# Tuning a minibinder against molybdopterin-guanine dinucleotide biosynthesis protein B

The starting design was a 63-residue minibinder with a helix and two strands at its interface. Its target was molybdopterin-guanine dinucleotide biosynthesis protein B from Pontibacillus, possibly a single domain of it. Nothing was tested at the bench: every structure and every effect on binding was computed.

Target sequence: MREYPFVILQVVGYKNSGKTSVITSLIKALQKEGLKVGTLKHHGHGGEPDKLDHGTDSSRHFDAGAVVSGVEGEGVFQWNVREKSWSLDELLNLYQPLGLDVVLVEGYKSEPYPKWVLLRDDRDVKLLKEVKNIYGIVTSGTISHDSVPCVPREEEETYIRIIKNQIKGELDGK

Starting design: MKFDEPKSKEEFIEFYIEVIKELRELSKDDDDDDKPPYDAVEIVNEDDGEFSNLTIRLKLRKK

A model of the two together, with the target as the first chain:
């Protein structure tokens, strides 16, 4: 596991487990603490990207191989990069010059970074055996864990506070 | 910006680093507390099985 000048936390779970909602709530909580937050999202589940162009039609210039296009306007810089692959570590390296405190990663469940696991119900418990470096679990079932917090889904304020405090603790150790 | 569009991953990374350096230099003349000049930083990696379609978005902070 590589070291970065920012804290990395993954949020993983099956489809419709609430990953985006949890990340949105975390961004708000972390920003209220004055922390600079970036996000990384993976849509690794087949199918064509449904992304439409904003500004220019740079995505229509994609072809096989490494293709890069970019657009700037109205205080936004956006790049669209088509490449054979991007590893998580390569993507995290793009955050290094940005001066961020935290990068929240949605998905990438096979990666080794600290993560919270979102279980939709007890049927998802297999995910706990598929991932590494679990810092906490959000569940709607009766699952418990000896080593990490296990928080009901309806107690959002509780698990957001726990995650925020874990992130701040890791920042203090940097 | 006077850069030609990058033709490879490596050229993109160099170009990207230069843009970030420039943005951060321009922000140093403000009421600076080491805060980056952007409100939002998002990367989305959409894998279609053959290619990674990467979208990187920086939204500059308004004063």
């Amino acid at each position: 596991m590589r070291e970065y000048p920012f804290v990395i936390l993954q949020v993983v779970g099956y489809k419709n487990s609430g990953k985006t909602s949890v990340i949105t709530s975390l961004i708000k909580a972390l920003q209220k603490e004055g922390l600079k937050v970036g996000t990384l999202k993976h849509h690794g589940h087949g199918g064509e990207p449904d992304k439409l162009d904003h500004g220019t039609d740079s995505s229509r210039h994609f072809d096989a191989g490494a293709v890069v296009s970019g657009v700037e306007g109205e205080g936004v810089f956006q790049w669209n990069v088509r490449e054979k692959s991007w590893s998580l570590d390569e993507l995290l390296n793009l955050y290094q010059p940005l001066g961020l405190d935290v990068v929240l990663v949605e998905g990438y469940k096979s990666e080794p970074y600290p993560k919270w696991v979102l279980l939709r119900d007890d049927r998802d418990v297999k995910l706990l055996k598929e991932v590494k470096n679990i810092y906490g679990i959000v569940t709607s079932g009766t699952i418990s864990h000896d080593s990490v917090p296990c928080v009901p889904r309806e107690e959002e304020e509780t698990y957001i506070r726990i995650i925020k405090n874990q992130i701040k603790g890791e920042l203090d150790g940097k | 910006m006077k850069f030609d569009e990058p033709k490879s991953k490596e050229e993109f990374i160099e170009f990207y680093i230069e843009v970030i350096k420039e943005l951060r230099e321009l922000s140093k003349d403000d009421d600076d507390d080491d805060k980056p000049p952007y409100d939002a930083v998002e990367i989305v990696n959409e894998d279609d099985g053959e290619f990674s379609n990467l979208t990187i978005r920086l939204k500059l902070r308004k004063k």

The binder's first strand paired backbone to backbone with target T39, K41 and H43, while its second ran along the target from G75 to E83. Its helix lay across a hydrophobic surface that included target F77, W79, W86, L94 and L98. Each trial was built on the best design so far, called the current lead, and compared with it.

## The helix and the second strand

Our calculations indicated that the first trial, P6K+F12V, strongly disfavored complex formation. Binder P6 had no steady contact with the target, whereas F12 had rested against target V68, W79, V81 and W86. The variant could not be placed on the target with confidence, so its new contacts were unknown. Shrinking an aromatic ring to valine may have left a hydrophobic cavity, although the loss of proline's rigidity could also have contributed. Both mutations were discarded.

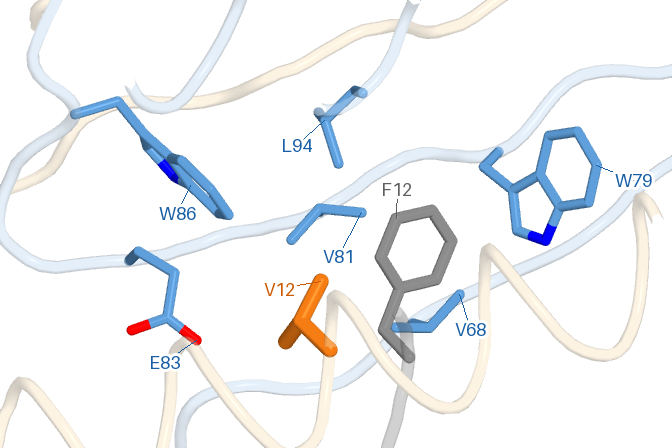
F12V near target V68, W79, V81 and W86, with the old side chain in gray, the new one in orange and target residues in blue. The close-ups each come from a single predicted structure, whose polar contacts are dashed; the text follows the consensus of the predictions, so the two can differ.

After V19Y+L58D, the predicted affinity was lower. Binder V19 and L58 had both touched target F77 and W79. Y19 reached only W79, and D58 kept the backbone pairing with F77 but exchanged its nonpolar contacts for a hydrogen bond to W79. A carboxylate is costly to strip of water, and that bond may have been poor compensation among aromatic rings. The tyrosine's share of the loss could not be separated, and the starting design remained the current lead.

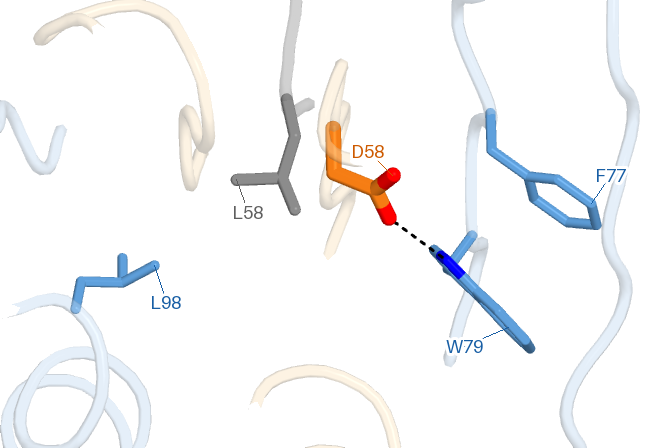
L58D beside target F77, W79 and L98.

With V19S+N53D, the predicted consequence was improved binding. Binder S19 merely grazed target W79, giving up the valine's packing there and on F77. On the second strand, binder N53 had hydrogen bonded to target R82; D53 formed a salt bridge with it and also lay against target F62. Offering a negative charge to an arginine was a plausible source of the gain, but the smaller residue at 19 may have helped too. The pair became the current lead.

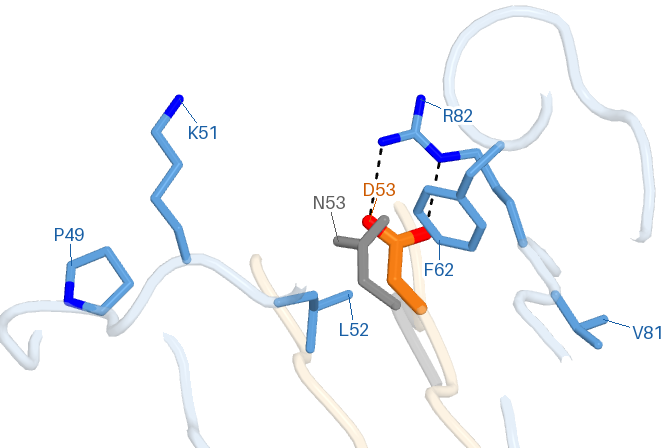
N53D with target F62, V81 and R82.

## The strands and their hydrophobic surroundings

Y38M+V44Y+I56V seemed to leave the modelled affinity much lower. Binder M38 still touched target L98 but lacked the hydrogen bond that Y38 had made to its backbone. Binder Y44 settled against target K41 and H43, which the valine had only brushed, and V56 kept the isoleucine's pairing and packing with target W79. The missing hydrogen bond or the thinner side chain at 56 may have outweighed the added contact. None of the three was kept.

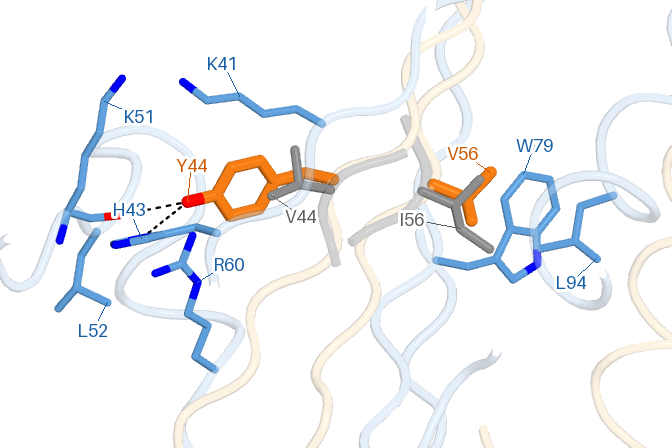
I56V and V44Y among target K41, H43, W79 and L94.

The Y16M+S52E+L58F variant's predicted affinity sank far below that of the current lead. Binder M16 stayed against target W79 and L94 but could not replace the tyrosine's hydrogen bond to the L94 backbone. Binder E52 traded the serine's packing on target W86 for hydrogen bonds to that residue, and F58 added contacts with target F77 and L98. Meanwhile, binder I20 and R24 both lost hold of target P97. Perhaps the helix had been displaced, though no single mutation could be blamed. The variant was set aside.

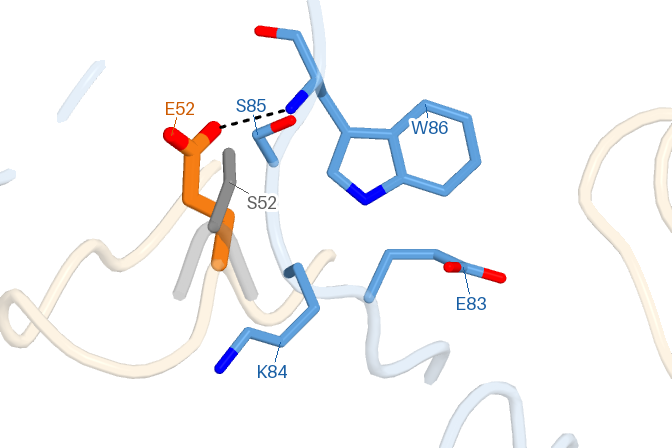
S52E beside target E83, K84, S85 and W86.

Under I43Y+L58F, computed binding was much worse. Binder Y43 retained the isoleucine's contacts with target L40, L94 and Y95, reached L98 and hydrogen bonded to the L94 backbone. Binder F58 left target W79 for F77 and L98. Both enlarged side chains thus converged on the same target leucine, and crowding was a reasonable inference. Additional contacts evidently did not guarantee a better fit, and the current lead stood.

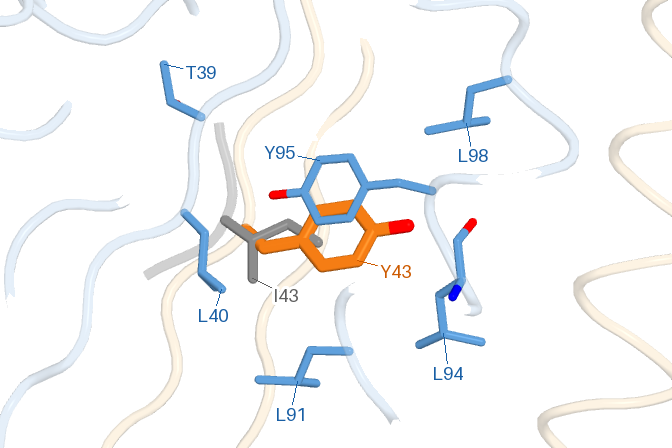
I43Y among target L40, L94, Y95 and L98.

## The helix and its approach

Our calculations showed S8Y+K9E strongly disfavoring the complex. Binder K9 had lain along target E83, W86 and E90, forming a salt bridge with E90 and a hydrogen bond to the S85 backbone. E9 lost these interactions and put a negative charge near target E83. Binder Y8 gained a contact with target W86 that the serine had lacked. Reversing a charge between two glutamates was the likelier culprit, although it was not tested alone. The pair was dropped.

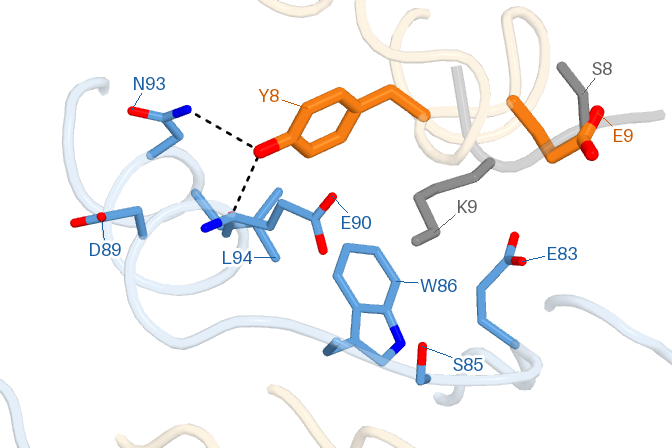
K9E and S8Y near target E83, S85, W86 and E90.

After L23I, the predicted affinity was higher. In the current lead, binder L23 had no steady contact with the target, whereas I23 packed against target F77 and W79. The two side chains have the same atoms, but isoleucine branches closer to the backbone, and that shape apparently suited the aromatic surface better. Because this mutation came alone, it could be credited with the gain. It was carried forward.

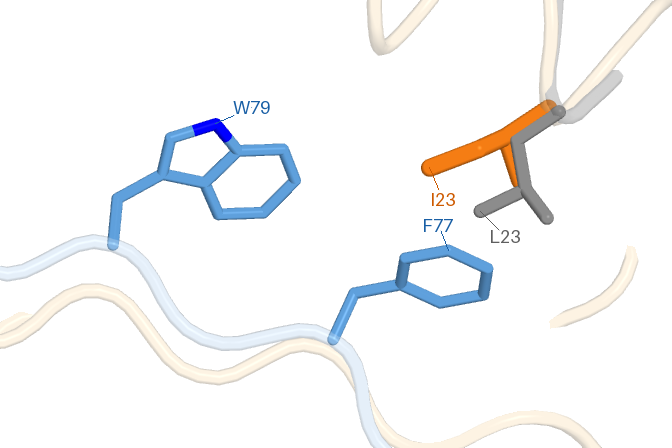
L23I beside target F77 and W79.

For D4S, the predicted consequence was that binding held about steady. Neither aspartate nor serine at this binder loop position made a lasting contact, so the charge removed had no evident partner on the target. The current lead kept D4.

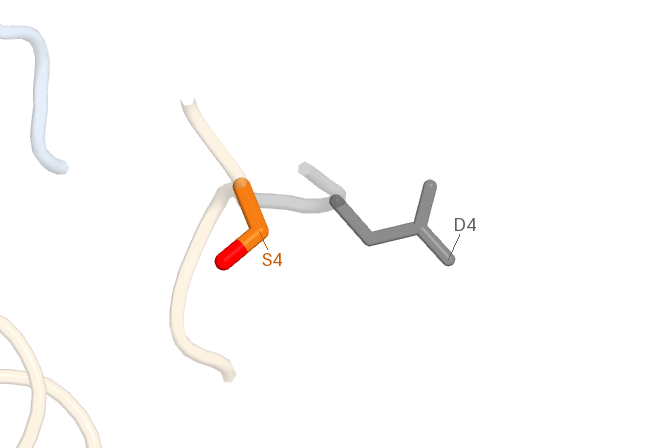
D4S, with the old binder laid onto the new pose and no target residue close enough to be drawn.

K9M appeared to leave the computed affinity lower. Binder M9 still lay against target E83 and W86, much as the lysine's hydrocarbon stem had, but the salt bridge to target E90 and the hydrogen bond to the S85 backbone were gone. Together with the earlier charge reversal, this suggested that the lysine's charged tip mattered and that nonpolar packing could not replace it. K9 was retained.

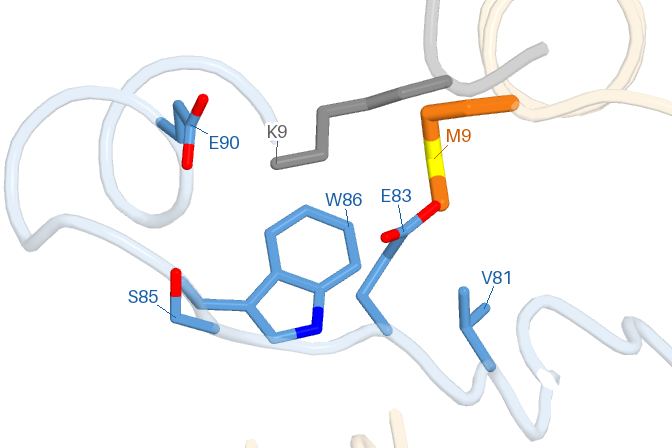
K9M with target E83, S85, W86 and E90.

## Loops and interface margins

The S19V+D48E+D53I variant's predicted affinity fell below that of the current lead. Binder I53 touched target F62 and R82 but could not form the aspartate's salt bridge, and binder E48 lost the backbone hydrogen bond that D48 had made to target H45. The restored V19 contacted target F77 and W79, while binder I20 and I23 lost their contacts with W79. Either the missing polar interactions or competition for room around the tryptophan could have been responsible. All three mutations were rejected.

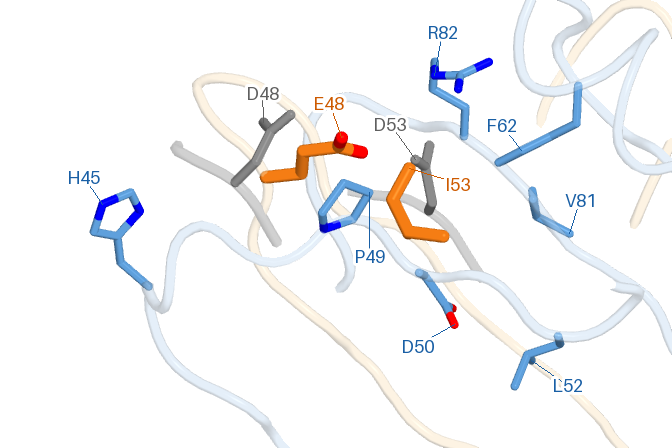
D53I and D48E near target H45, F62 and R82.

Under P6V+S19A+Y38W, modelled binding was better. Binder V6 rested on target V68, whereas the proline had touched G65. Binder A19 kept the serine's contact with target W79, and alanine generally suits both a helix and a nonpolar neighbor. Binder W38 preserved the tyrosine's packing on target L98 and the hydrogen bond to its backbone, now with a broader ring. Any of these might have helped, and all three entered the current lead.

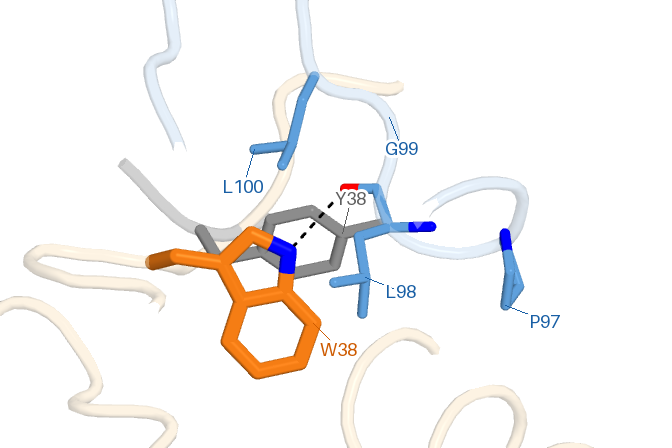
Y38W beside target P97, L98, G99 and L100.

Our calculations indicated that S8N was roughly neutral toward complex formation. Like the serine before it, binder N8 only skimmed target E83. Exchanging small polar residues at this margin apparently mattered little, and S8 stayed.

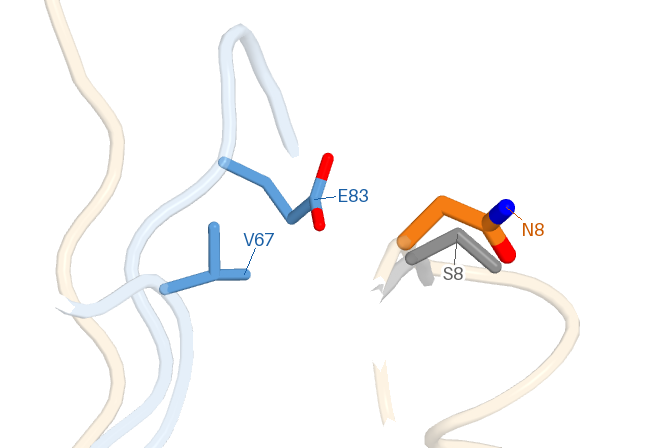
S8N near target V67 and E83.

After V6A, the predicted affinity was about the same. Binder A6 gave up the valine's contact with target V68 and only brushed A66 and V67. This suggested that the V68 contact had contributed little to the earlier gain from P6V+S19A+Y38W. The current lead kept V6.

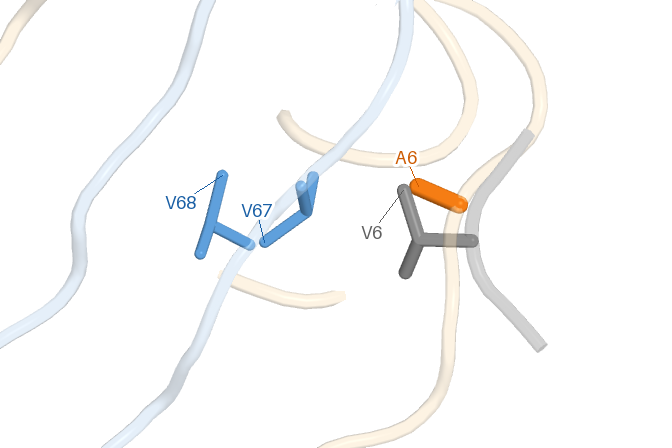
V6A beside target V67 and V68.

In the case of K59H, the prediction was that binding worsened. Binder K59, on the second strand, had lain against target V76, whereas H59 scarcely reached G75 or V76. Lysine's long, flexible stem can cover a nonpolar neighbor, and the shorter, stiffer histidine probably did this less well. The mutation was not adopted.

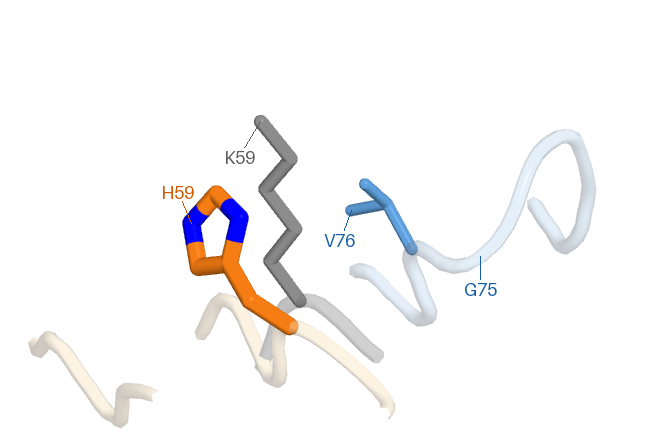
K59H next to target G75 and V76.

K7R seemed to leave the modelled affinity roughly where it was. Binder K7 had no steady partner, and R7 kept the positive charge while just grazing target A66. Binder F3 picked up a contact with target W79, without evident benefit. The current lead was unchanged.

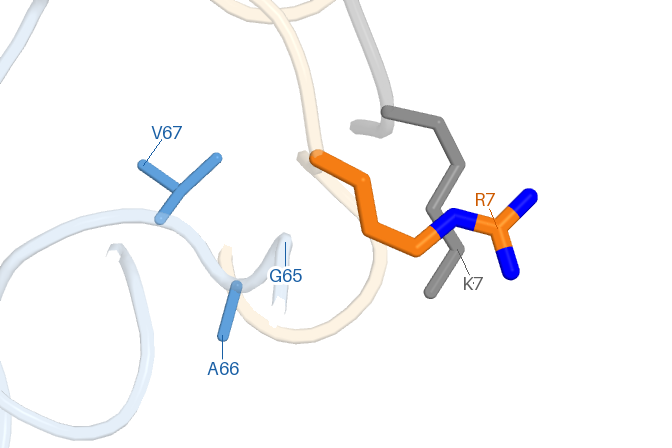
K7R near target G65, A66 and V67.

## The paired strands and neighboring loops

The V41I variant's computed affinity dropped below that of the current lead. Binder I41 kept the backbone pairing with target T39 and the contacts with Y95 and L100, but it touched target L98 and no longer G38. The site may have been too snug for an extra carbon, although the contacts alone did not establish this. V41 was retained.

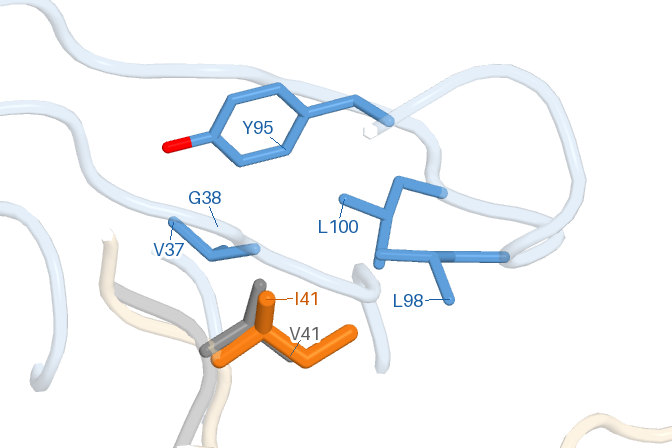
V41I among target G38, Y95, L98 and L100.

Under F3S+W38Y+E42G, predicted binding was worse. Binder S3 lost the phenylalanine's contacts with target V68 and S69. Binder Y38 maintained the tryptophan's interactions with target L98 and also touched L100. Binder position 42 had little contact before or after, but glycine tends to destabilize strands, and binder V41 next door lost its contact with target G38. With several plausible causes, the result could not rank tryptophan against tyrosine. The variant was discarded.

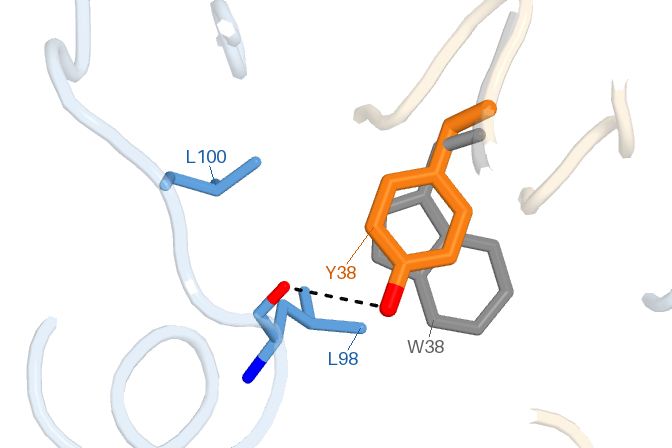
W38Y beside target L98 and L100.

Our calculations indicated that L54V was approximately neutral toward binding. Binder V54 preserved the leucine's backbone pairing with target V81 and its packing on W86 and L91. Valine is well suited to strands and apparently still filled enough of this site. With no clear gain, L54 stayed.

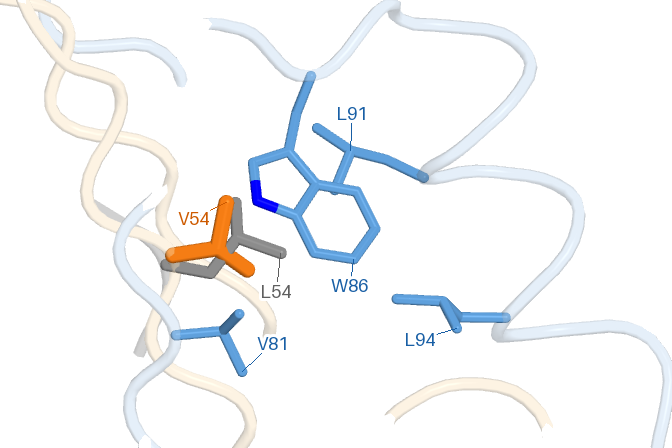
L54V among target V81, W86, L91 and L94.

## What this target wants from a binder

The best design overall was the one formed by adding P6V+S19A+Y38W. It differed from the start by P6V+V19A+L23I+Y38W+N53D and was predicted to bind far better, with a confidently modelled interface.

Final design: MKFDEVKSKEEFIEFYIEAIKEIRELSKDDDDDDKPPWDAVEIVNEDDGEFSDLTIRLKLRKK

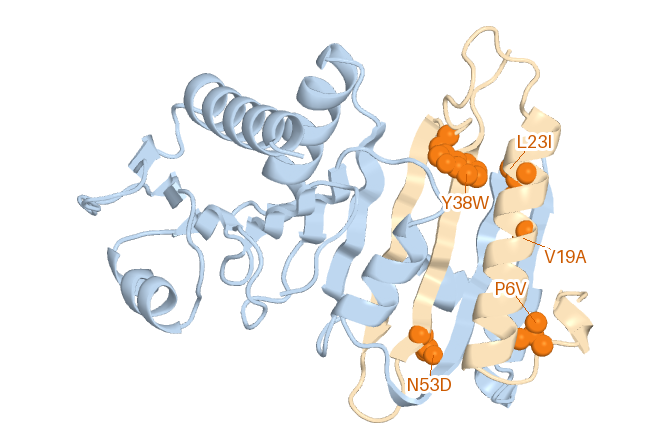
The whole final complex, with the target in pale blue, the binder in pale orange and the side chains that differ from the start as orange spheres.

The predictions favored a binder that paired with both target strand edges and covered the nearby hydrophobic surface with closely fitted side chains. Single mutations gave the clearest guidance: lysine at binder position 9 facing target E90, isoleucine at 23 against target F77, valine at 41 beside target Y95 and L100, and lysine at 59 over target V76. Binder position 54 accepted leucine or valine, and loop positions 4, 6, 7 and 8 tolerated the modest substitutions tried singly.

Combined mutations gave more tentative support to a small residue at binder position 19 beside target W79, aspartate at 53 facing target R82, and an aromatic hydrogen bond donor at 38 against target L98. They also favored keeping the binder's aromatic F12 and Y16 and its aliphatic I43, I56 and L58.

The predictions argued against removing or reversing the charge at binder position 9 and against enlarging position 41. Less directly, they warned against shrinking F12, placing an acid at 58, or forcing larger rings into 43 and 58, even where those rings made new contacts.